# Side-chain substitutions in a minibinder against SdhE

The surface covered by the binder was a largely helical stretch near the N-terminus of the FAD assembly factor SdhE from Alphaproteobacteria, where aromatic side chains lie among lysines and arginines. All structures and binding outcomes described here came from prediction rather than measurement.

Target sequence: MLNNLETRRKRLKFRAWRRGFREADLILGPFVDLHAQDFDAVQLDELEALLEFPDQDLYEWIVEKTVEPPEASGEILQQIRAFRDQVYMNLGEDHGG

Starting binder, 93 residues: SDKARFFRETAIFVLNEIAEVIERAAGDQGGLAMVEKTKRALEKGELTKALKNEAVALFRRVAKRIKSKEDRGDLEEEADMLEEAIQLSLDLQ

In silico complex, binder last:
Amino acid sequence: MLNNLETRRKRLKFRAWRRGFREADLILGPFVDLHAQDFDAVQLDELEALLEFPDQDLYEWIVEKTVEPPEASGEILQQIRAFRDQVYMNLGEDHGG
Amino acid sequence: SDKARFFRETAIFVLNEIAEVIERAAGDQGGLAMVEKTKRALEKGELTKALKNEAVALFRRVAKRIKSKEDRGDLEEEADMLEEAIQLSLDLQ
Repeated sequence: MLNNLETRRKRLKFRAWRRGFREADLILGPFVDLHAQDFDAVQLDELEALLEFPDQDLYEWIVEKTVEPPEASGEILQQIRAFRDQVYMNLGEDHGG
Repeated sequence: SDKARFFRETAIFVLNEIAEVIERAAGDQGGLAMVEKTKRALEKGELTKALKNEAVALFRRVAKRIKSKEDRGDLEEEADMLEEAIQLSLDLQ
């Protein structure tokens, strides 16, 4: 069935990877690959809603350049940012200024 | 690249879902044949933009003949996803 959880997860993986900015390739795509298979339907609903936002908005919220609106705020975005921190640590992005 | 391979694999997955919708909706044999043709071309690395356009157009025509609004919508969504996945794969070759 096209709307079962497995199909929803595969569509979400595609939507995460197709966005075409560097942080999608480094953070969003890999996050969805690693975690979406463990999400229940409510978590998938939240992820689906987040991925409906335009690329520019999503980029800025993932890197915290701007503050997300309440409709984009939630546990999934917080998990993506935690994953971002791991990605930056592994890339040596610590600019310990 | 890994992304080109991912999009090609996504396209194959979507083609399998298209076949399931077509079988469920009326078993349009032209549509099922196009699924197989397109899958073979993807697996051989021989899929062209022309075949992509032909396949997507055929699936959209099949969708218009489906009476169930749910099945028609499902096929239209899958055709759109197929078109995008194949084009992204071709762009990255």

The starting design met this surface with its first and fourth helices, which gathered around target Phe14, Trp17 and Arg18. At each step, a script made one or more substitutions in the best design so far.

## 1. Valine 21 to leucine

Predicted binding after changing valine 21 to leucine was on par with that of the starting design. Neither side chain made lasting contact with the target from this first-helix position, and valine was retained.

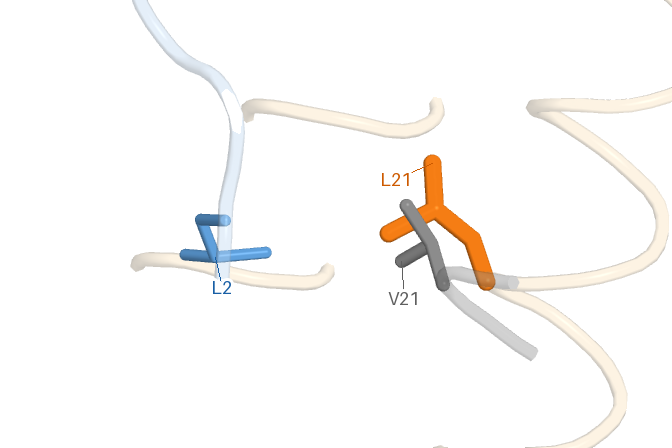
Valine 21 to leucine near target Leu2, with the old side chain gray, the new one orange and the target blue. The close-ups each come from a single predicted structure, whose polar contacts are dashed; some don't hold up in repeat predictions, and the text doesn't count them.

## 2. Glutamate 84 to glutamine

As a result of changing glutamate 84 to glutamine, predicted affinity fell sharply. In the fourth helix, Glu84 had rested against target Phe14 and formed a salt bridge with target Arg18. The variant could not be placed reliably and was discarded. Because glutamine has a similar size but no charge, the salt bridge probably mattered.

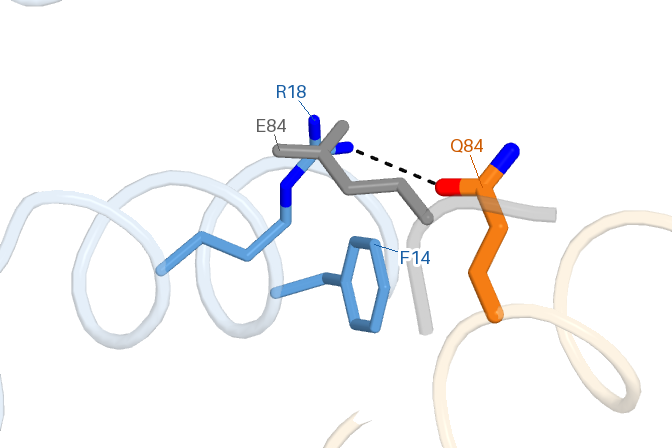
Glutamate 84 to glutamine, with target Phe14 and Arg18.

## 3. Methionine 81 to tryptophan

Changing methionine 81 to tryptophan gave a stronger predicted binder than the best design so far. From the fourth helix, Met81 had touched target Arg11 and Phe14. Tryptophan kept both and also reached target Thr7 and Lys10, its broad indole plausibly covering more of the hydrocarbon portions of these side chains. It was carried forward.

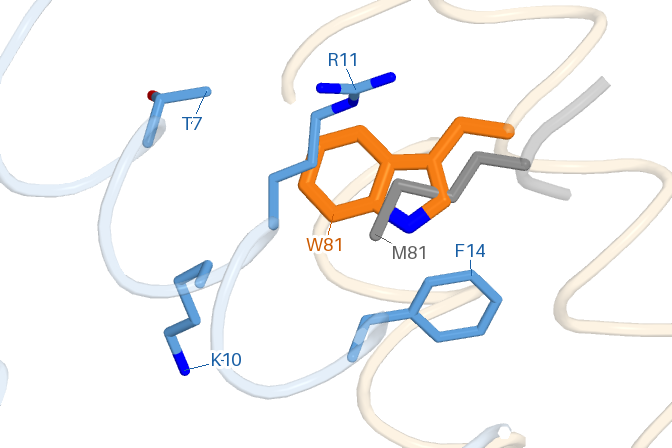
Methionine 81 to tryptophan, with target Thr7, Lys10, Arg11 and Phe14.

## 4. Tryptophan 81 to phenylalanine

With tryptophan 81 changed to phenylalanine, the modelled variant seemed to bind far less strongly than the best design so far. The smaller ring still met target Arg11 and Phe14 but lost Thr7 and Lys10, suggesting that aromatic character was insufficient without the indole's reach. Tryptophan stayed.

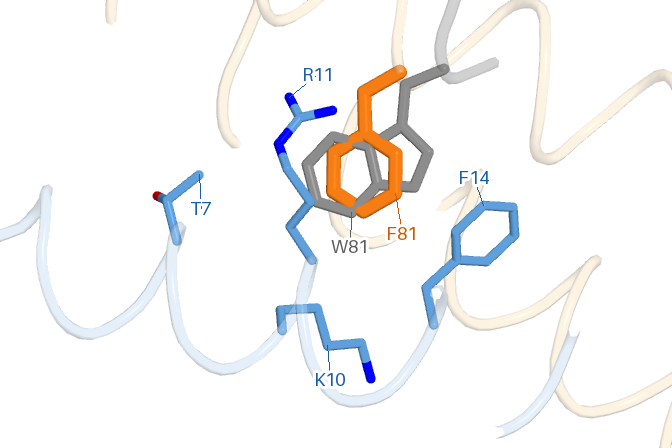
Tryptophan 81 to phenylalanine, with target Thr7, Lys10, Arg11 and Phe14.

## 5. Positions 3, 7, 84 and 85

A variant combining lysine 3 to valine, phenylalanine 7 to asparagine, glutamate 84 to asparagine and alanine 85 to methionine was a much weaker predicted binder than the best design so far. Binder Lys3 and Glu84 had paired with target Asp25 and Arg18, respectively. Binder Phe7 had covered target Phe14, Trp17 and Arg18, while binder Ala85 also adjoined target Phe14. No dependable complex emerged, and the set was rejected without any one substitution being singled out.

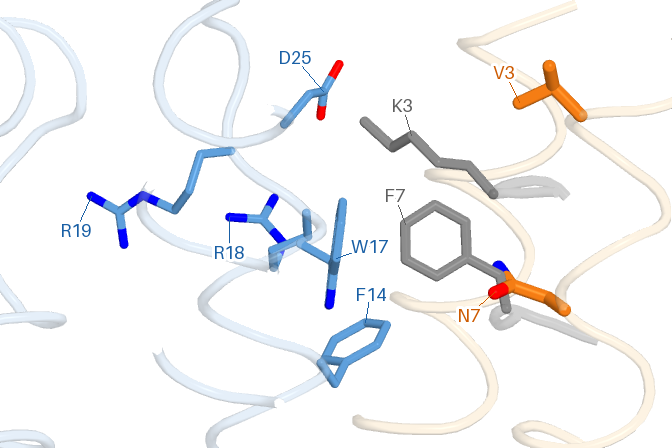
Lysine 3 to valine and phenylalanine 7 to asparagine, overlaid on the earlier pose, with target Phe14, Trp17, Arg18 and Asp25.

## 6. Leucine 58 to lysine

Computed binding after changing leucine 58 to lysine was better than that of the best design so far, and lysine was adopted. Neither residue engaged the target steadily from the third helix. Elsewhere, binder Phe13, Glu17 and Val21 gained packing against target Glu6, Thr7 and Leu2, respectively. The effect appeared indirect, and the contacts did not reveal how it arose.

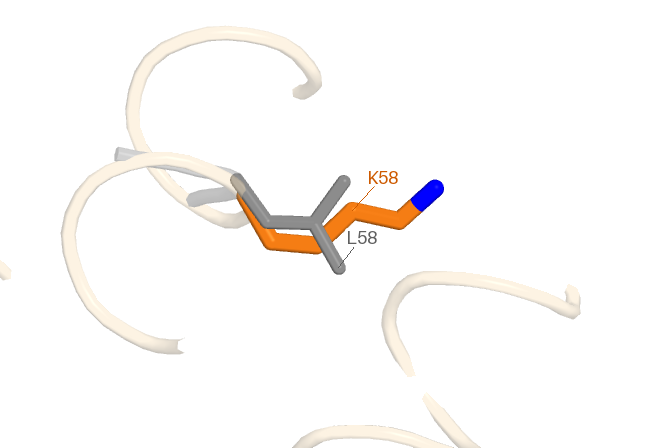
Leucine 58 to lysine, with no target residue close enough to be drawn.

## 7. Positions 6, 17, 31 and 89

As a result of changing phenylalanine 6 to valine, glutamate 17 to leucine, glycine 31 to alanine and serine 89 to leucine, predicted affinity increased. All four were carried forward.

In the first helix, Val6 still met target Lys13 and Trp17 but no longer Phe14. Binder Leu17 only grazed target Thr7, whereas glutamate had hydrogen-bonded to it and touched target Leu2. Positions 31 and 89, in the second and fourth helices, had no stable target contact before or after. Binder Lys3 also lost its hydrogen bond to the backbone of target Trp17, and binder Val21 and Asp74 parted from target Leu2. These losses did not explain the gain. Alanine and leucine favor helices more than glycine and serine do, which may have helped, but no substitution was tested alone.

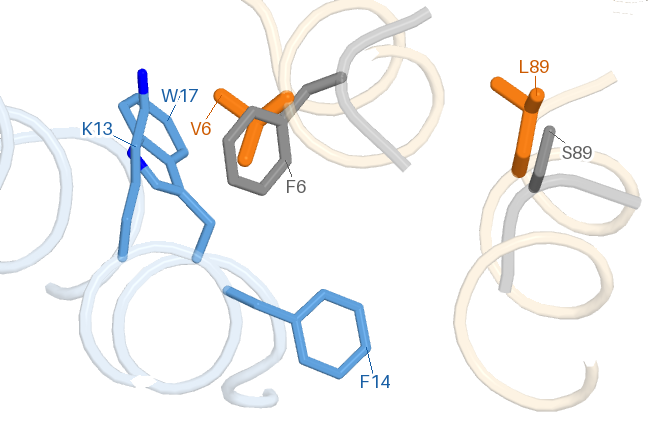
Phenylalanine 6 to valine and serine 89 to leucine, with target Lys13, Phe14 and Trp17.

## 8. Alanine 85 to tryptophan

Changing alanine 85 to tryptophan in the best design so far produced a far weaker predicted binder. Alanine had sat against target Phe14, whereas tryptophan met target Pro30, Phe83 and Val87 in a different binding arrangement. The original interface probably lacked room for an indole here, and alanine was kept.

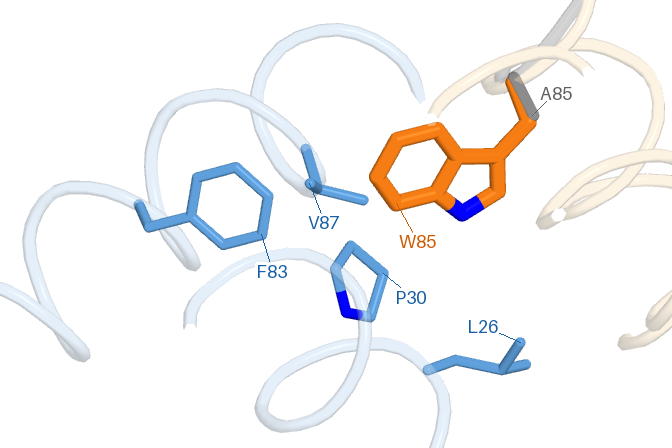
Alanine 85 to tryptophan, with the old binder overlaid on the new pose beside target Leu26, Pro30, Phe83 and Val87.

## 9. Glutamate 9 to valine

With glutamate 9 changed to valine, the design was expected to bind much less strongly, and the substitution was dropped. In the first helix, Glu9 had only brushed target Lys13, yet the variant had no convincing placement. So slight a contact did not account for this, although lost attraction to the basic surface or valine's poorer helix propensity might have contributed.

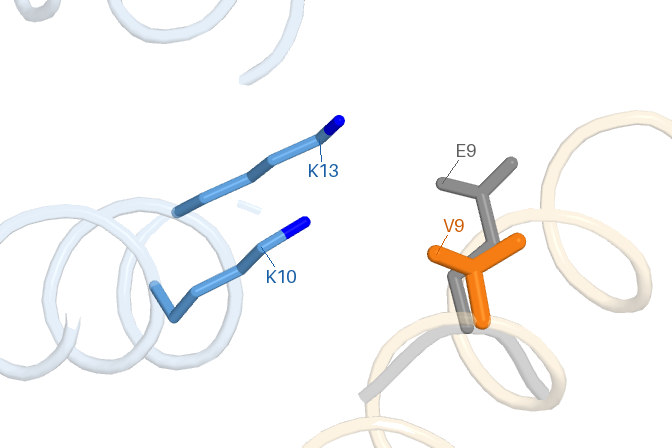
Glutamate 9 to valine, overlaid on the earlier pose, with target Lys10 and Lys13.

## 10. Valine 6 to alanine

The valine 6 to alanine variant, set against the best design so far, was a roughly equivalent predicted binder. Alanine preserved the contact with target Trp17 and gave up that with Lys13, which therefore seemed to contribute little. Valine remained.

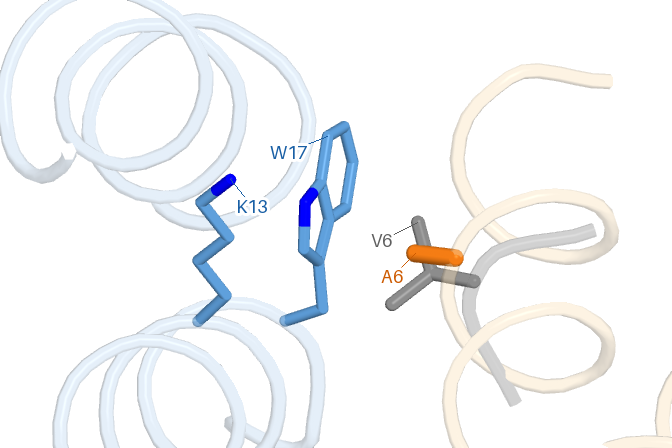
Valine 6 to alanine, with target Lys13 and Trp17.

## 11. Glutamate 84 to tryptophan

Modelled binding after changing glutamate 84 to tryptophan was far worse than that of the best design so far. Glutamate's contacts with target Phe14 and Arg18 gave way to an uncertain complex, and the variant was rejected. As with glutamine, the loss suggested a need for negative charge opposite the arginine.

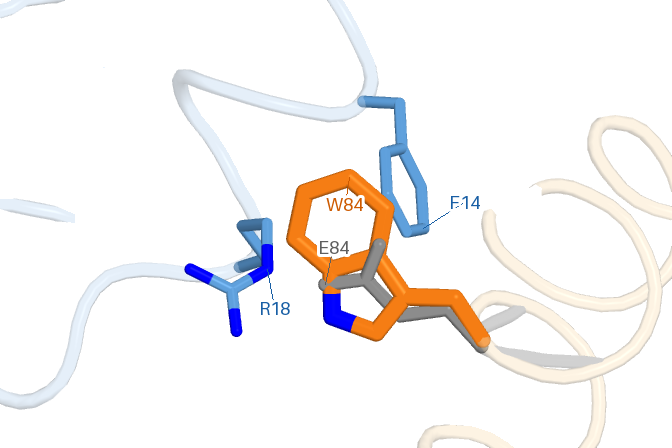
Glutamate 84 to tryptophan, overlaid on the earlier pose, with target Phe14 and Arg18.

## 12. Positions 1, 9, 10 and 13

On changing serine 1 to alanine, glutamate 9 to leucine, threonine 10 to glycine and phenylalanine 13 to leucine, computed affinity decreased greatly. The binder's terminal Ser1 had lacked a steady partner, and its Glu9 had skimmed target Lys13. Binder Thr10 had met target Phe14, and binder Phe13 had covered target Glu6, Thr7 and Lys10. The variant found no reliable position and was set aside. Reduced packing and a helix loosened by glycine were possible causes, but could not be separated.

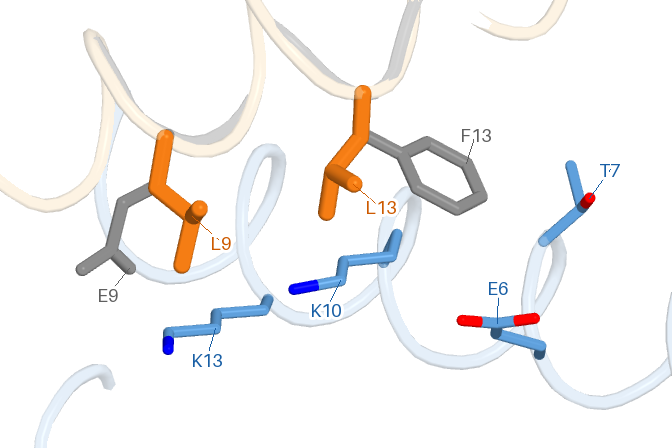
Phenylalanine 13 to leucine and glutamate 9 to leucine, overlaid on the earlier pose, with target Glu6, Thr7, Lys10 and Lys13.

## 13. Tryptophan 81 to methionine

Returning tryptophan 81 to methionine yielded a much weaker predicted binder than the best design so far. Tryptophan had spanned target Thr7, Lys10, Arg11 and Phe14. Methionine, although accommodated in the starting complex, now left the placement uncertain. The interface apparently depended on the indole, which was retained.

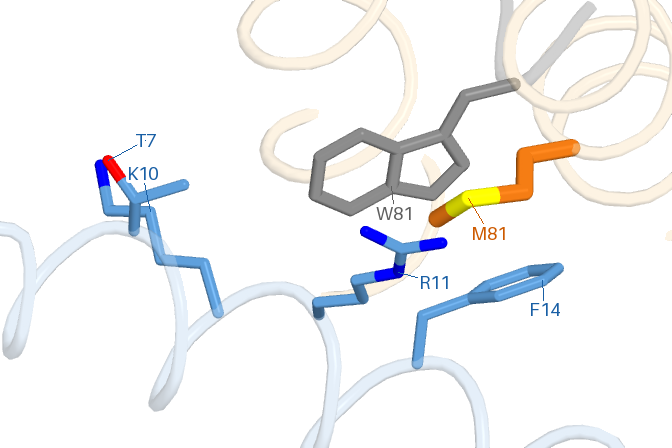
Tryptophan 81 to methionine, with target Thr7, Lys10, Arg11 and Phe14.

## 14. Positions 3, 6, 13 and 81

A variant carrying lysine 3 to asparagine, valine 6 to phenylalanine, phenylalanine 13 to tyrosine and tryptophan 81 to methionine was predicted to bind far less strongly and was not kept. It removed the charged partner of target Asp25 and altered side chains facing target Trp17 and Lys10, leaving no trustworthy complex. Methionine 81 alone had produced a large loss, so the other effects remained unresolved.

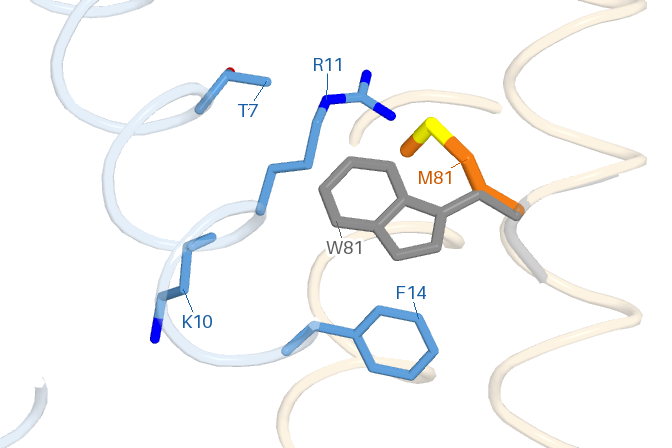
Tryptophan 81 to methionine, overlaid on the earlier pose, with target Thr7, Lys10, Arg11 and Phe14.

## 15. Positions 2, 3, 6 and 81

Combining aspartate 2 to glutamate, lysine 3 to aspartate, valine 6 to phenylalanine and tryptophan 81 to methionine gave a far weaker computed binder than the best design so far. Binder Lys3, Val6 and, marginally, Asp2 in the opening loop had touched target Trp17. The variant could not be positioned with confidence and was discarded. Aspartate 3 may have repelled target Asp25, although losing the indole could have sufficed.

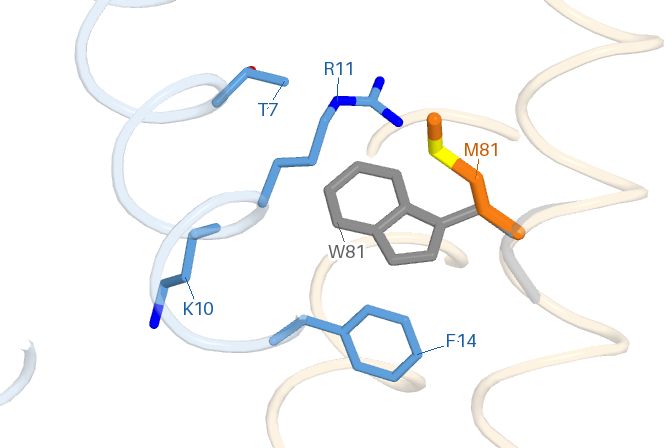
Target Thr7, Lys10, Arg11 and Phe14 around tryptophan 81 to methionine, superposed on the earlier pose.

## 16. Phenylalanine 13 to lysine

Predicted binding after changing phenylalanine 13 to lysine was far worse than that of the best design so far. The first-helix ring had lain across target Glu6, Thr7 and Lys10, while lysine gave no well-defined complex. It probably sacrificed flat packing and brought like charge near target Lys10. Phenylalanine stayed.

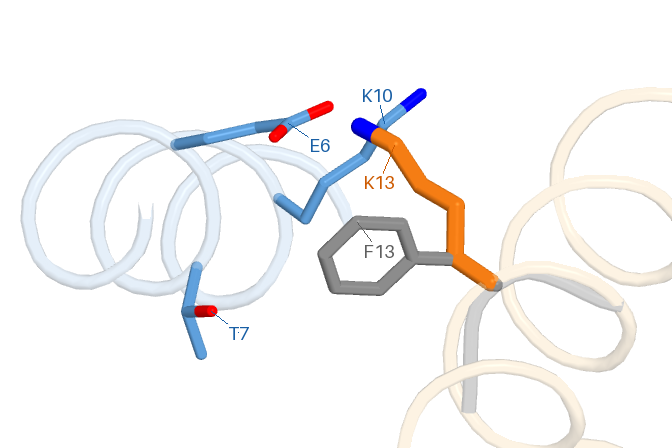
Phenylalanine 13 to lysine, overlaid on the earlier pose, with target Glu6, Thr7 and Lys10.

## 17. Positions 2, 3, 5 and 81

After changing aspartate 2 to glutamate, lysine 3 to aspartate, arginine 5 to glutamate and tryptophan 81 to methionine, modelled affinity dropped steeply. Arg5, in the first helix, had made no persistent target contact, but the variant again lacked both the indole and the lysine facing target Asp25. Its placement was doubtful and it was rejected, leaving the role of position 5 unknown.

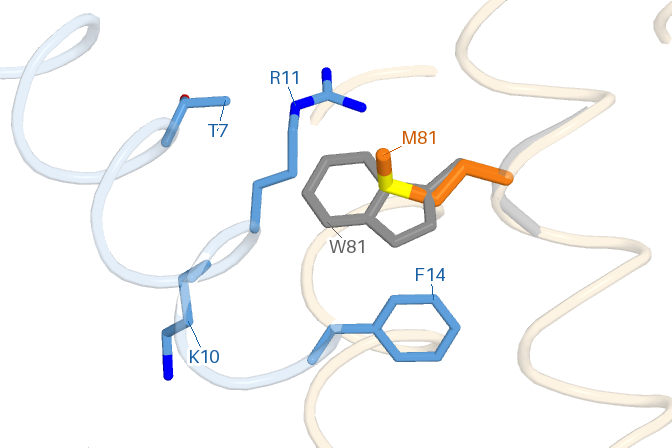
Tryptophan 81 to methionine, laid onto the earlier pose beside target Thr7, Lys10, Arg11 and Phe14.

## 18. Positions 3, 6, 44 and 81

Introducing lysine 3 to aspartate, valine 6 to phenylalanine, lysine 44 to asparagine and tryptophan 81 to methionine made a much weaker predicted binder, which was not adopted. No secure binding arrangement was found. Lys44, in the second helix, had lacked a regular target partner, and earlier designs had tolerated Phe6. Positions 3 and 81 were thus likelier causes, though only the latter had been tested alone.

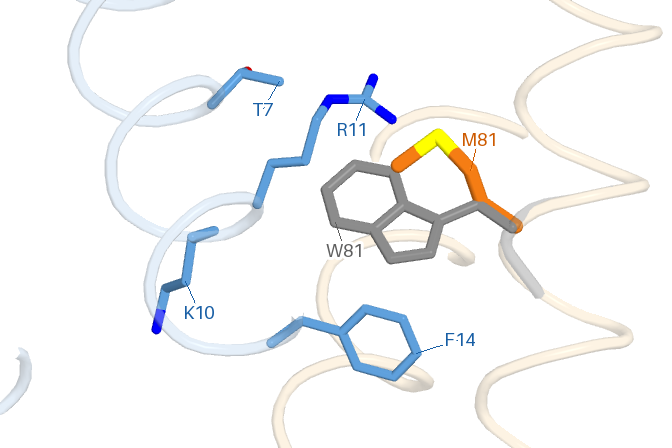
Tryptophan 81 to methionine among target Thr7, Lys10, Arg11 and Phe14, superposed on the earlier pose.

## The resulting design and the preferences of the target

The best design overall came from step 7 and carried Val6, Leu17, Ala31, Lys58, Trp81 and Leu89. Its interface was confidently modelled, and its predicted binding was far better than that of the starting design.

Final sequence: SDKARVFRETAIFVLNLIAEVIERAAGDQGALAMVEKTKRALEKGELTKALKNEAVAKFRRVAKRIKSKEDRGDLEEEADWLEEAIQLLLDLQ

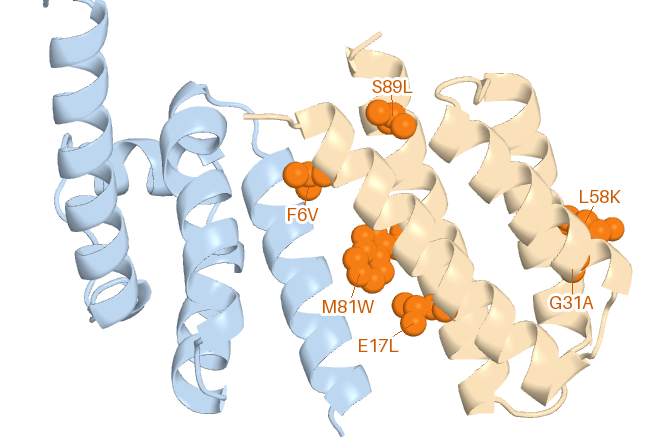
The final complex, with the target pale blue, the binder pale orange and side chains that differ from the start as orange spheres.

The predictions favored broad aromatic side chains along the target helix: tryptophan at binder position 81 over target Thr7, Lys10, Arg11 and Phe14, and phenylalanine at binder position 13 over target Glu6, Thr7 and Lys10. They also favored glutamate at binder position 84, opposite target Arg18, and a small residue at binder position 85, against target Phe14. Binder Lys3 paired with target Asp25, and binder Phe7, Thr10 and Leu88 surrounded target Phe14, but their individual importance was not established. Binder position 6 accepted valine or alanine, while Glu9 and Lys58 were preferred for reasons the contacts left unclear.

The predictions argued against a smaller side chain at binder position 81, a neutral one at 84, bulk at 85, lysine at 13 and valine at 9.